# Reshaping a nanobody against a Gp49-like protein

The nanobody covered a surface of helices and an adjoining strand on its target, a Gp49-like PF05973 family protein from Bacteroidales. Acidic side chains lay there among tyrosines, a histidine and a lysine.

Target sequence: MDEQIREIFYSEDYESFYSMLNVRQQEKYDYVEHIIKTQRIVNSKFIKKIEGSEFYEARISVGSDEYRTIVFAINASNFVDCSQVLFLNSFLKKDKKQYKKEVRKAEKLIEKYLED

Starting nanobody: QVQLVESGGGLVQAGDSLRLSCAASGRTSSDYAIGWFRQALGKEREFVAVIRIGRSSTYYTDSVKGRFTISRDNAKNTVYLQMNSLKPEDTAVYYCARLDLVFVSLLYEPEKYDYWGQGTQVTVSS

Computed backbone of the complex, before any changes:
Amino acid sequence: MDEQIREIFYSEDYESFYSMLNVRQQEKYDYVEHIIKTQRIVNSKFIKKIEGSEFYEARISVGSDEYRTIVFAINASNFVDCSQVLFLNSFLKKDKKQYKKEVRKAEKLIEKYLED
Amino acid sequence: QVQLVESGGGLVQAGDSLRLSCAASGRTSSDYAIGWFRQALGKEREFVAVIRIGRSSTYYTDSVKGRFTISRDNAKNTVYLQMNSLKPEDTAVYYCARLDLVFVSLLYEPEKYDYWGQGTQVTVSS
Repeated sequence: MDEQIREIFYSEDYESFYSMLNVRQQEKYDYVEHIIKTQRIVNSKFIKKIEGSEFYEARISVGSDEYRTIVFAINASNFVDCSQVLFLNSFLKKDKKQYKKEVRKAEKLIEKYLED
Repeated sequence: QVQLVESGGGLVQAGDSLRLSCAASGRTSSDYAIGWFRQALGKEREFVAVIRIGRSSTYYTDSVKGRFTISRDNAKNTVYLQMNSLKPEDTAVYYCARLDLVFVSLLYEPEKYDYWGQGTQVTVSS
């Protein structure tokens, strides 16, 4: 099935990070975005719930580098049922301290996009 | 059914500016790309510029960077190509095209685009 079942909305922070990636990295990002747009049940190697939060992490591997994108399911309480998702911030995963900062950043960013 | 209609071509002098329009109609998703390609007499179609709709990302071939700007009117489902400082080598039929499977590697490949307009002639005299 080549039809989209989820629409992705992109934050300015995500787009800024994406624009700084090289072509090889961008291709891997595009692939994970495509998976999210087209697959009802997304394998956990691509998307996982972040425990204790309202967010999911999209997982992008480029060689030995692991990137993460913080994702919010807009119109459903779970990922399988949602048809609209918001991509917030994206980063190269380094350690837990940095990861926690990025999740807090996403909490602040989402207020900007979910008003009224 | 997606339809694309170019307009705005014409005969101009070197150094002039021209703005091409690509009006789209039909069913539209939120994540696709609209690109401009050109084909000079006796040559293959070549990539000029592309904008990813819904994201506003833009990409240009090297020979037009700084001279051409691709943009979209959010209200009118129309993509523009502003062409400044035109040169005789910009002379070509300009086509707009739509790509539904948007991967960065596919943006530059005319054979991967799903829908095409009829083309508009741009002629730049010296």

All structures and outcomes described here were computed, and none was measured in an assay. Residues are numbered sequentially along each chain, not by an antibody scheme.

## 1. G54W, R55K and V104T

In the nanobody's CDR2, Gly54 grazed target Tyr10, while Arg55 lay against that ring and formed salt bridges with Glu15 and Glu33. In CDR3, Val104 rested on target Gln26 and Glu27, with a backbone hydrogen bond to Asp30.

The candidate scored far below the starting design. It could not be placed reliably on the target, so the responsible substitution remained unknown.

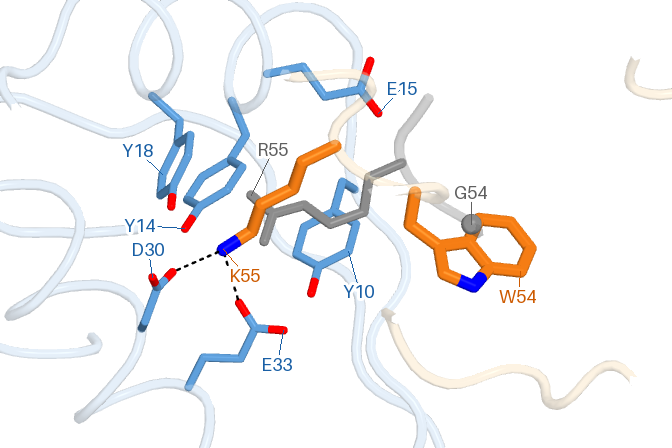
R55K and G54W near target Tyr10, Glu15 and Glu33, with old side chains gray, new ones orange and target residues blue. Only one of the repeated predictions is pictured each time, with dashes for its possible hydrogen bonds; only those that persist from model to model count as bonds in the text.

## 2. S57N, L101G and Y108F

Ser57 in CDR2 brushed target Glu15. In CDR3, Leu101 brushed target His34, and Tyr108 had no lasting contact.

The result was a predicted loss against the start. Asn57 met target Tyr18 and hydrogen-bonded to Ser19, while Gly101 and Phe108 made only faint contacts. In CDR1, Ser30 and Asp31 lost their packing against target Glu7 and Lys37, which may have outweighed the additions.

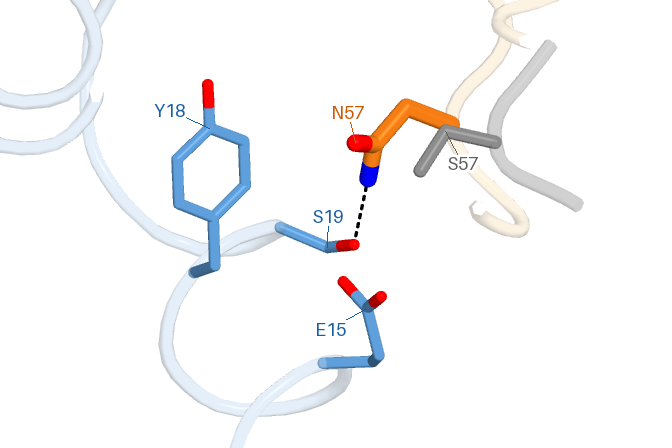
S57N beside target Glu15, Tyr18 and Ser19.

## 3. D31E

Asp31 in CDR1 formed a salt bridge with target Lys37 but also sat near the like-charged Glu33.

This substitution was predicted to be beneficial, and the candidate became the running best. Glu31 kept the salt bridge and added packing and a hydrogen bond with target Tyr10. Its extra methylene probably let the carboxylate reach a more favorable position.

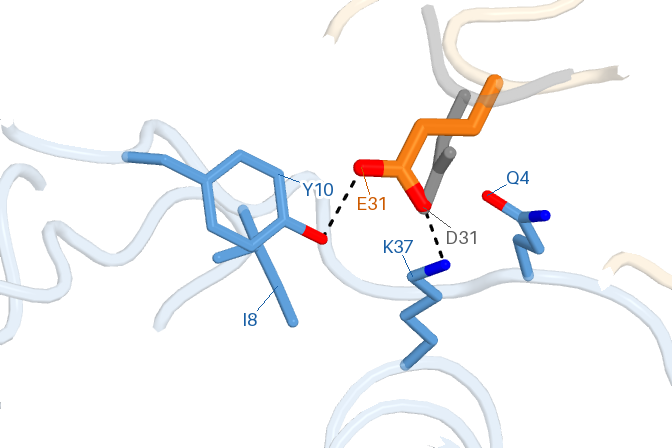
D31E with target Tyr10 and Lys37.

## 4. S30H, R55V and V104Y

Ser30 in CDR1 leaned on target Glu7. The binder's Arg55 paired with Glu15 and Glu33, and its Val104 sat against Gln26 and Glu27.

A large predicted loss left the running best unchanged. No dependable pose emerged. Valine cannot form salt bridges and tyrosine might crowd the helix, but neither effect was isolated.

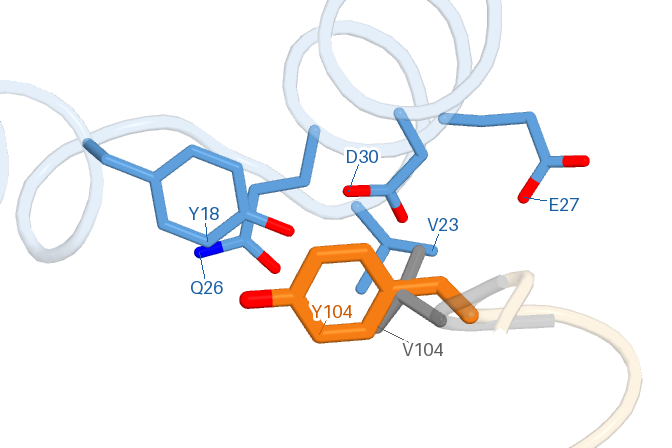
V104Y laid onto the earlier design's pose, near target Gln26, Glu27 and Asp30.

## 5. S56D, D100Y and S105L

Ser56 in CDR2 skimmed target Glu15. In CDR3, Asp100 had no stable partner, whereas Ser105 hydrogen-bonded to target Glu27 through both backbone and side chain.

This candidate was expected to be a much weaker binder than the running best, and its placement was uncertain. Removing the Ser105 hydroxyl or bringing an acid near Glu15 could have contributed.

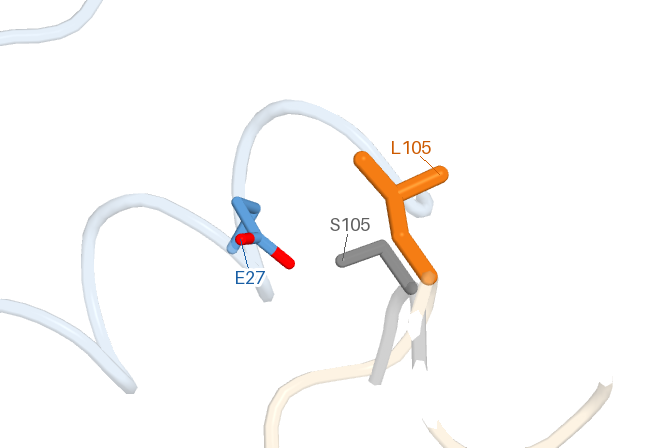
S105L laid onto the earlier design's pose, beside target Glu27.

## 6. S57T

The binder's Ser57 lightly touched target Glu15 and Tyr18.

The substitution was predicted to be neutral and was not kept. Thr57 only grazed Tyr18, and binder Val104 picked up contact with target Val23. An extra methyl group seemed to matter little at this edge of the interface.

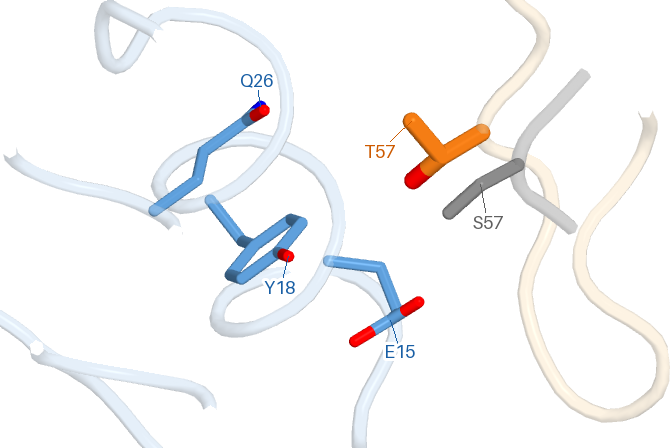
S57T near target Glu15, Tyr18 and Gln26.

## 7. V102P

Val102 in CDR3 made only glancing contact with target Asp30.

The candidate scored below the running best. Pro102 had no persistent contact, and target Glu27 lost its packing with binder Phe103 and Val104 and its bond to the Ser105 backbone, although Ser105 now lay against it. In this background, proline may have shifted the following stretch of loop.

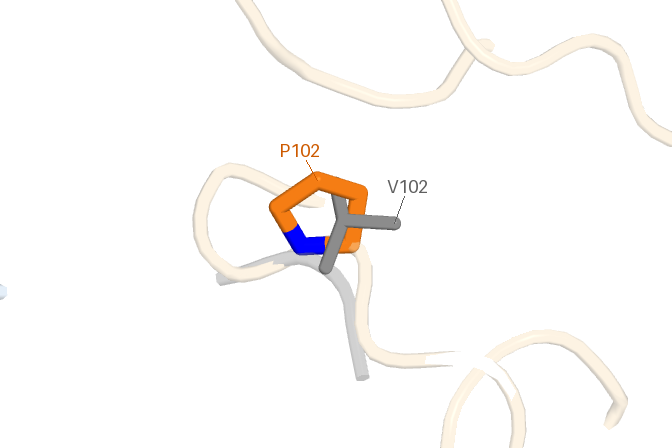
V102P, with no target residue close enough to be drawn.

## 8. E31Y, S56K and F103Y

The binder's Glu31 engaged target Tyr10 and Lys37, and its Ser56 brushed Glu15. Phe103 in CDR3 nestled among target Glu27, Asp30, Tyr31 and His34.

Together, the substitutions were predicted to be strongly deleterious, and no trustworthy pose was found. Losing the Lys37 salt bridge or forcing a hydroxyl into the phenylalanine's site were possible causes.

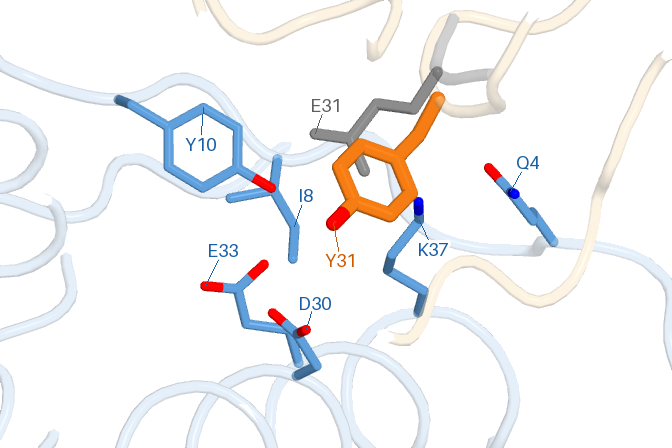
E31Y with target Tyr10, Glu33 and Lys37.

## 9. S29F, R55K and L106E

Neither Ser29 in CDR1 nor Leu106 in CDR3 touched the target consistently. Binder Arg55 still lay on Tyr10 and bridged to Glu15 and Glu33.

A predicted gain made this the running best, with all three substitutions joining D31E. Phe29 covered target Gln4 and Glu7, while neighboring Ser30 gained hydrogen bonds to Glu7 and the Ile8 backbone, plus contact with Phe9. Lys55 lay against target Tyr10 and Tyr18 and paired with Asp30 and Glu33. Glu106 found no regular partner, and Glu31 lost its hydrogen bond to Tyr10.

Closer seating of CDR1 along the strand plausibly helped, though no single substitution could be credited. R55K had also appeared in candidate 1, a reminder that a losing combination does not condemn each member.

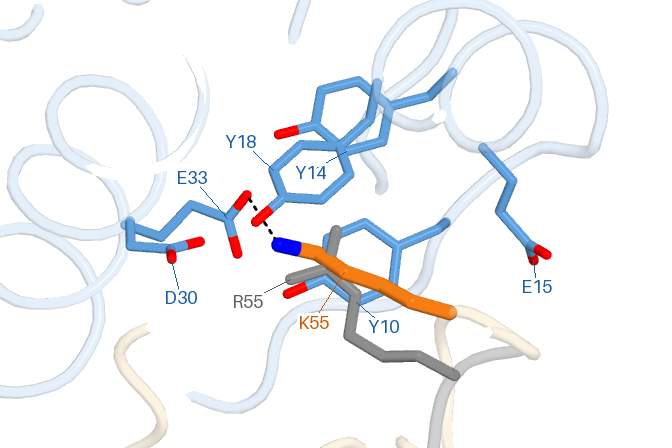
R55K among target Tyr10, Glu15, Tyr18, Asp30 and Glu33.

## 10. S57T, V102P and D114N

In the running best, Ser57 and the CDR3 residue Asp114 lacked stable contacts, and Val102 just reached target Asp30.

The candidate scored above the running best and replaced it. Thr57 brushed target Tyr18, Pro102 brushed Asp30, and Asn114 stayed unengaged, so the contacts did not explain the gain. Removing a negative charge might suit an acidic target, but D114N was never tried alone. The contact losses seen with proline in candidate 7 did not recur.

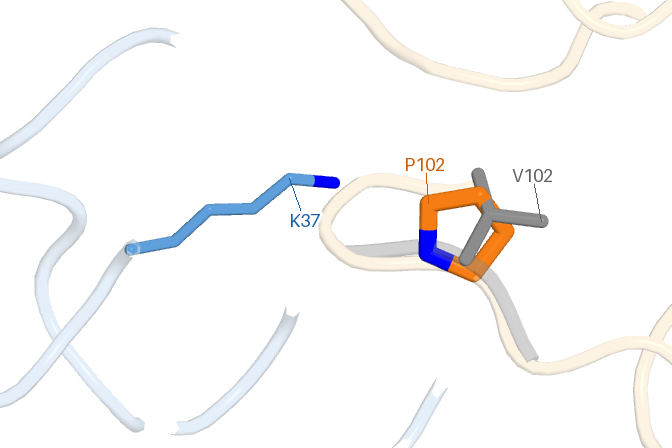
V102P with target Lys37.

## 11. K55F

Binder Lys55 combined packing against target Tyr10 and Tyr18 with salt bridges to Asp30 and Glu33.

The predicted loss was large. Phe55 touched both tyrosines and Glu15 but could form no salt bridge, and some CDR1 and CDR3 packing also disappeared. Aromatic contact apparently could not replace positive charge here.

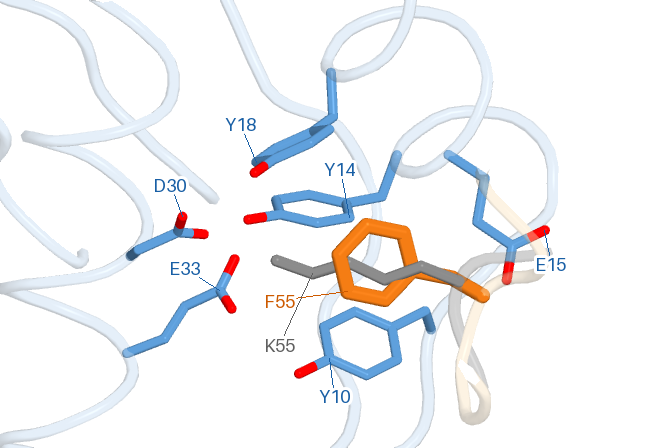
K55F among target Tyr10, Tyr18, Asp30 and Glu33.

## 12. F29Y, S56I and Y59R

Binder Phe29 rested on target Gln4 and Glu7. In CDR2, Ser56 skimmed target Glu15, and Tyr59 skimmed Tyr18 and Gln26.

This combination scored far below the running best. All three new side chains made only marginal contact, and binder Ser30 lost its hydrogen bonds to the strand and its contact with Phe9, bonding to Gln4 instead. The added hydroxyl on Tyr29 may have displaced CDR1, although the CDR2 substitutions could not be excluded.

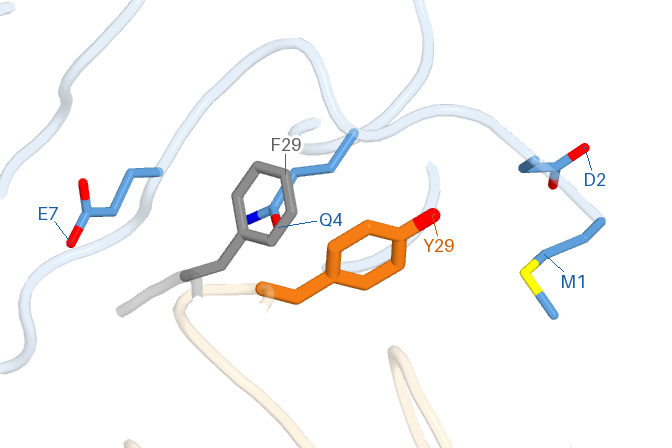
F29Y near target Met1, Asp2, Gln4 and Glu7.

## 13. V104P

Binder Val104 contacted target Gln26 and Glu27 and hydrogen-bonded through its backbone to Asp30.

Proline was predicted to be strongly deleterious. It retained the packing, but the Asp30 bond vanished, as did the bond from the Ser105 backbone to Glu27. The likely reason is that proline has no backbone NH to donate.

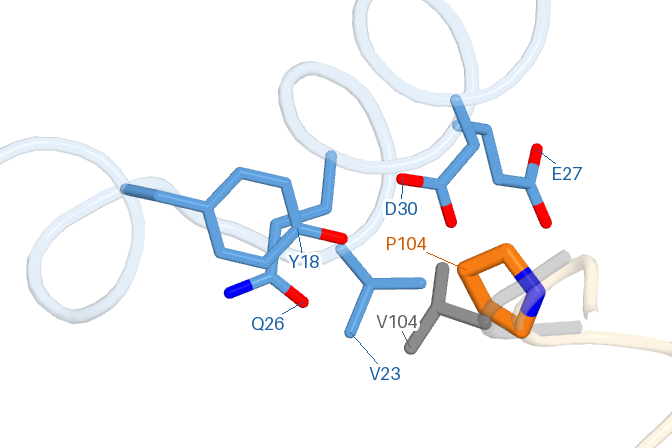
V104P beside target Gln26, Glu27 and Asp30.

## 14. L101Y

By this stage, Leu101 in CDR3 was surrounded by target Asp2, Gln4, His34, Lys37 and Thr38.

The candidate was expected to be a far weaker binder than the running best. Tyr101 kept only Gln4 and Lys37, and binder Phe29 lost its packing. The larger, more polar ring probably fitted poorly and disturbed CDR1.

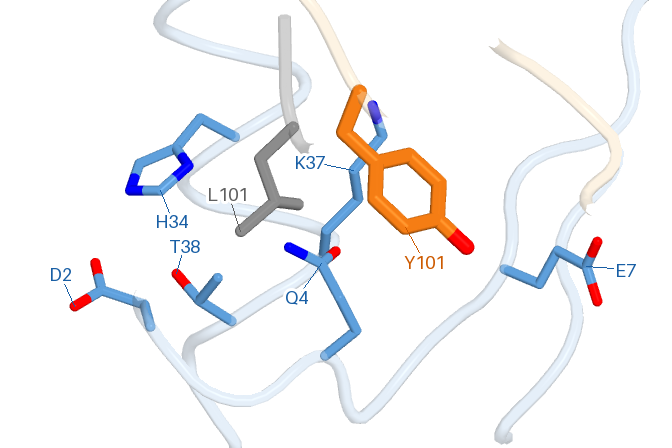
L101Y among target Gln4, His34, Lys37 and Thr38.

## 15. L101V

This substitution replaced the same binder leucine, which spanned the target's N-terminal loop and the helix bearing His34.

It brought a large predicted loss. Val101 merely grazed target Gln4, His34 and Lys37, suggesting that it was too short. Together with the tyrosine result, this pointed to a site selective for size and shape.

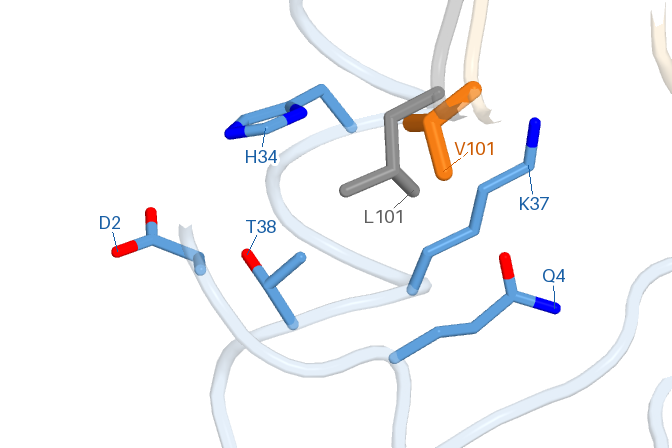
L101V near target Gln4, His34 and Lys37.

## What the target wants from a binder

Candidate 10 was the best overall, carrying S29F, D31E, R55K, S57T, V102P, L106E and D114N. It scored far above the start, with a confidently modelled interface.

Final nanobody: QVQLVESGGGLVQAGDSLRLSCAASGRTFSEYAIGWFRQALGKEREFVAVIRIGKSTTYYTDSVKGRFTISRDNAKNTVYLQMNSLKPEDTAVYYCARLDLPFVSELYEPEKYNYWGQGTQVTVSS

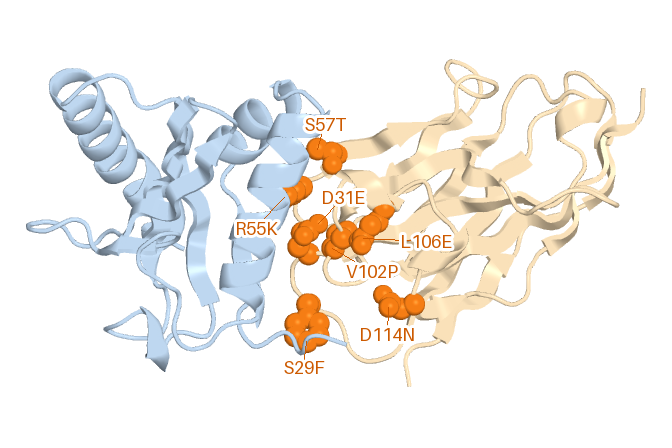
The final complex, with the target pale blue, the binder pale orange and side chains that differ from the start as orange spheres.

The predictions favored an interface shared by all three CDRs. In CDR1, that meant phenylalanine at 29 and a small hydrogen-bonding serine at 30 along the target's strand, with glutamate at 31 reaching Lys37. In CDR2, Arg52 and Lys55 supplied positive charge to the patch formed by target Asp30 and Glu33. In CDR3, the favored arrangement had a leucine-sized hydrophobe at 101, Phe103 against the helix, and Val104 and Ser105 hydrogen-bonding to target Asp30 and Glu27.

Single substitutions argued most clearly against trading the charge at 55 for an aromatic ring, shrinking or enlarging Leu101, and placing proline at 104. Preferences at 29, 30, 103 and 105 were less certain because those positions changed only in combinations, and Arg52 was never varied.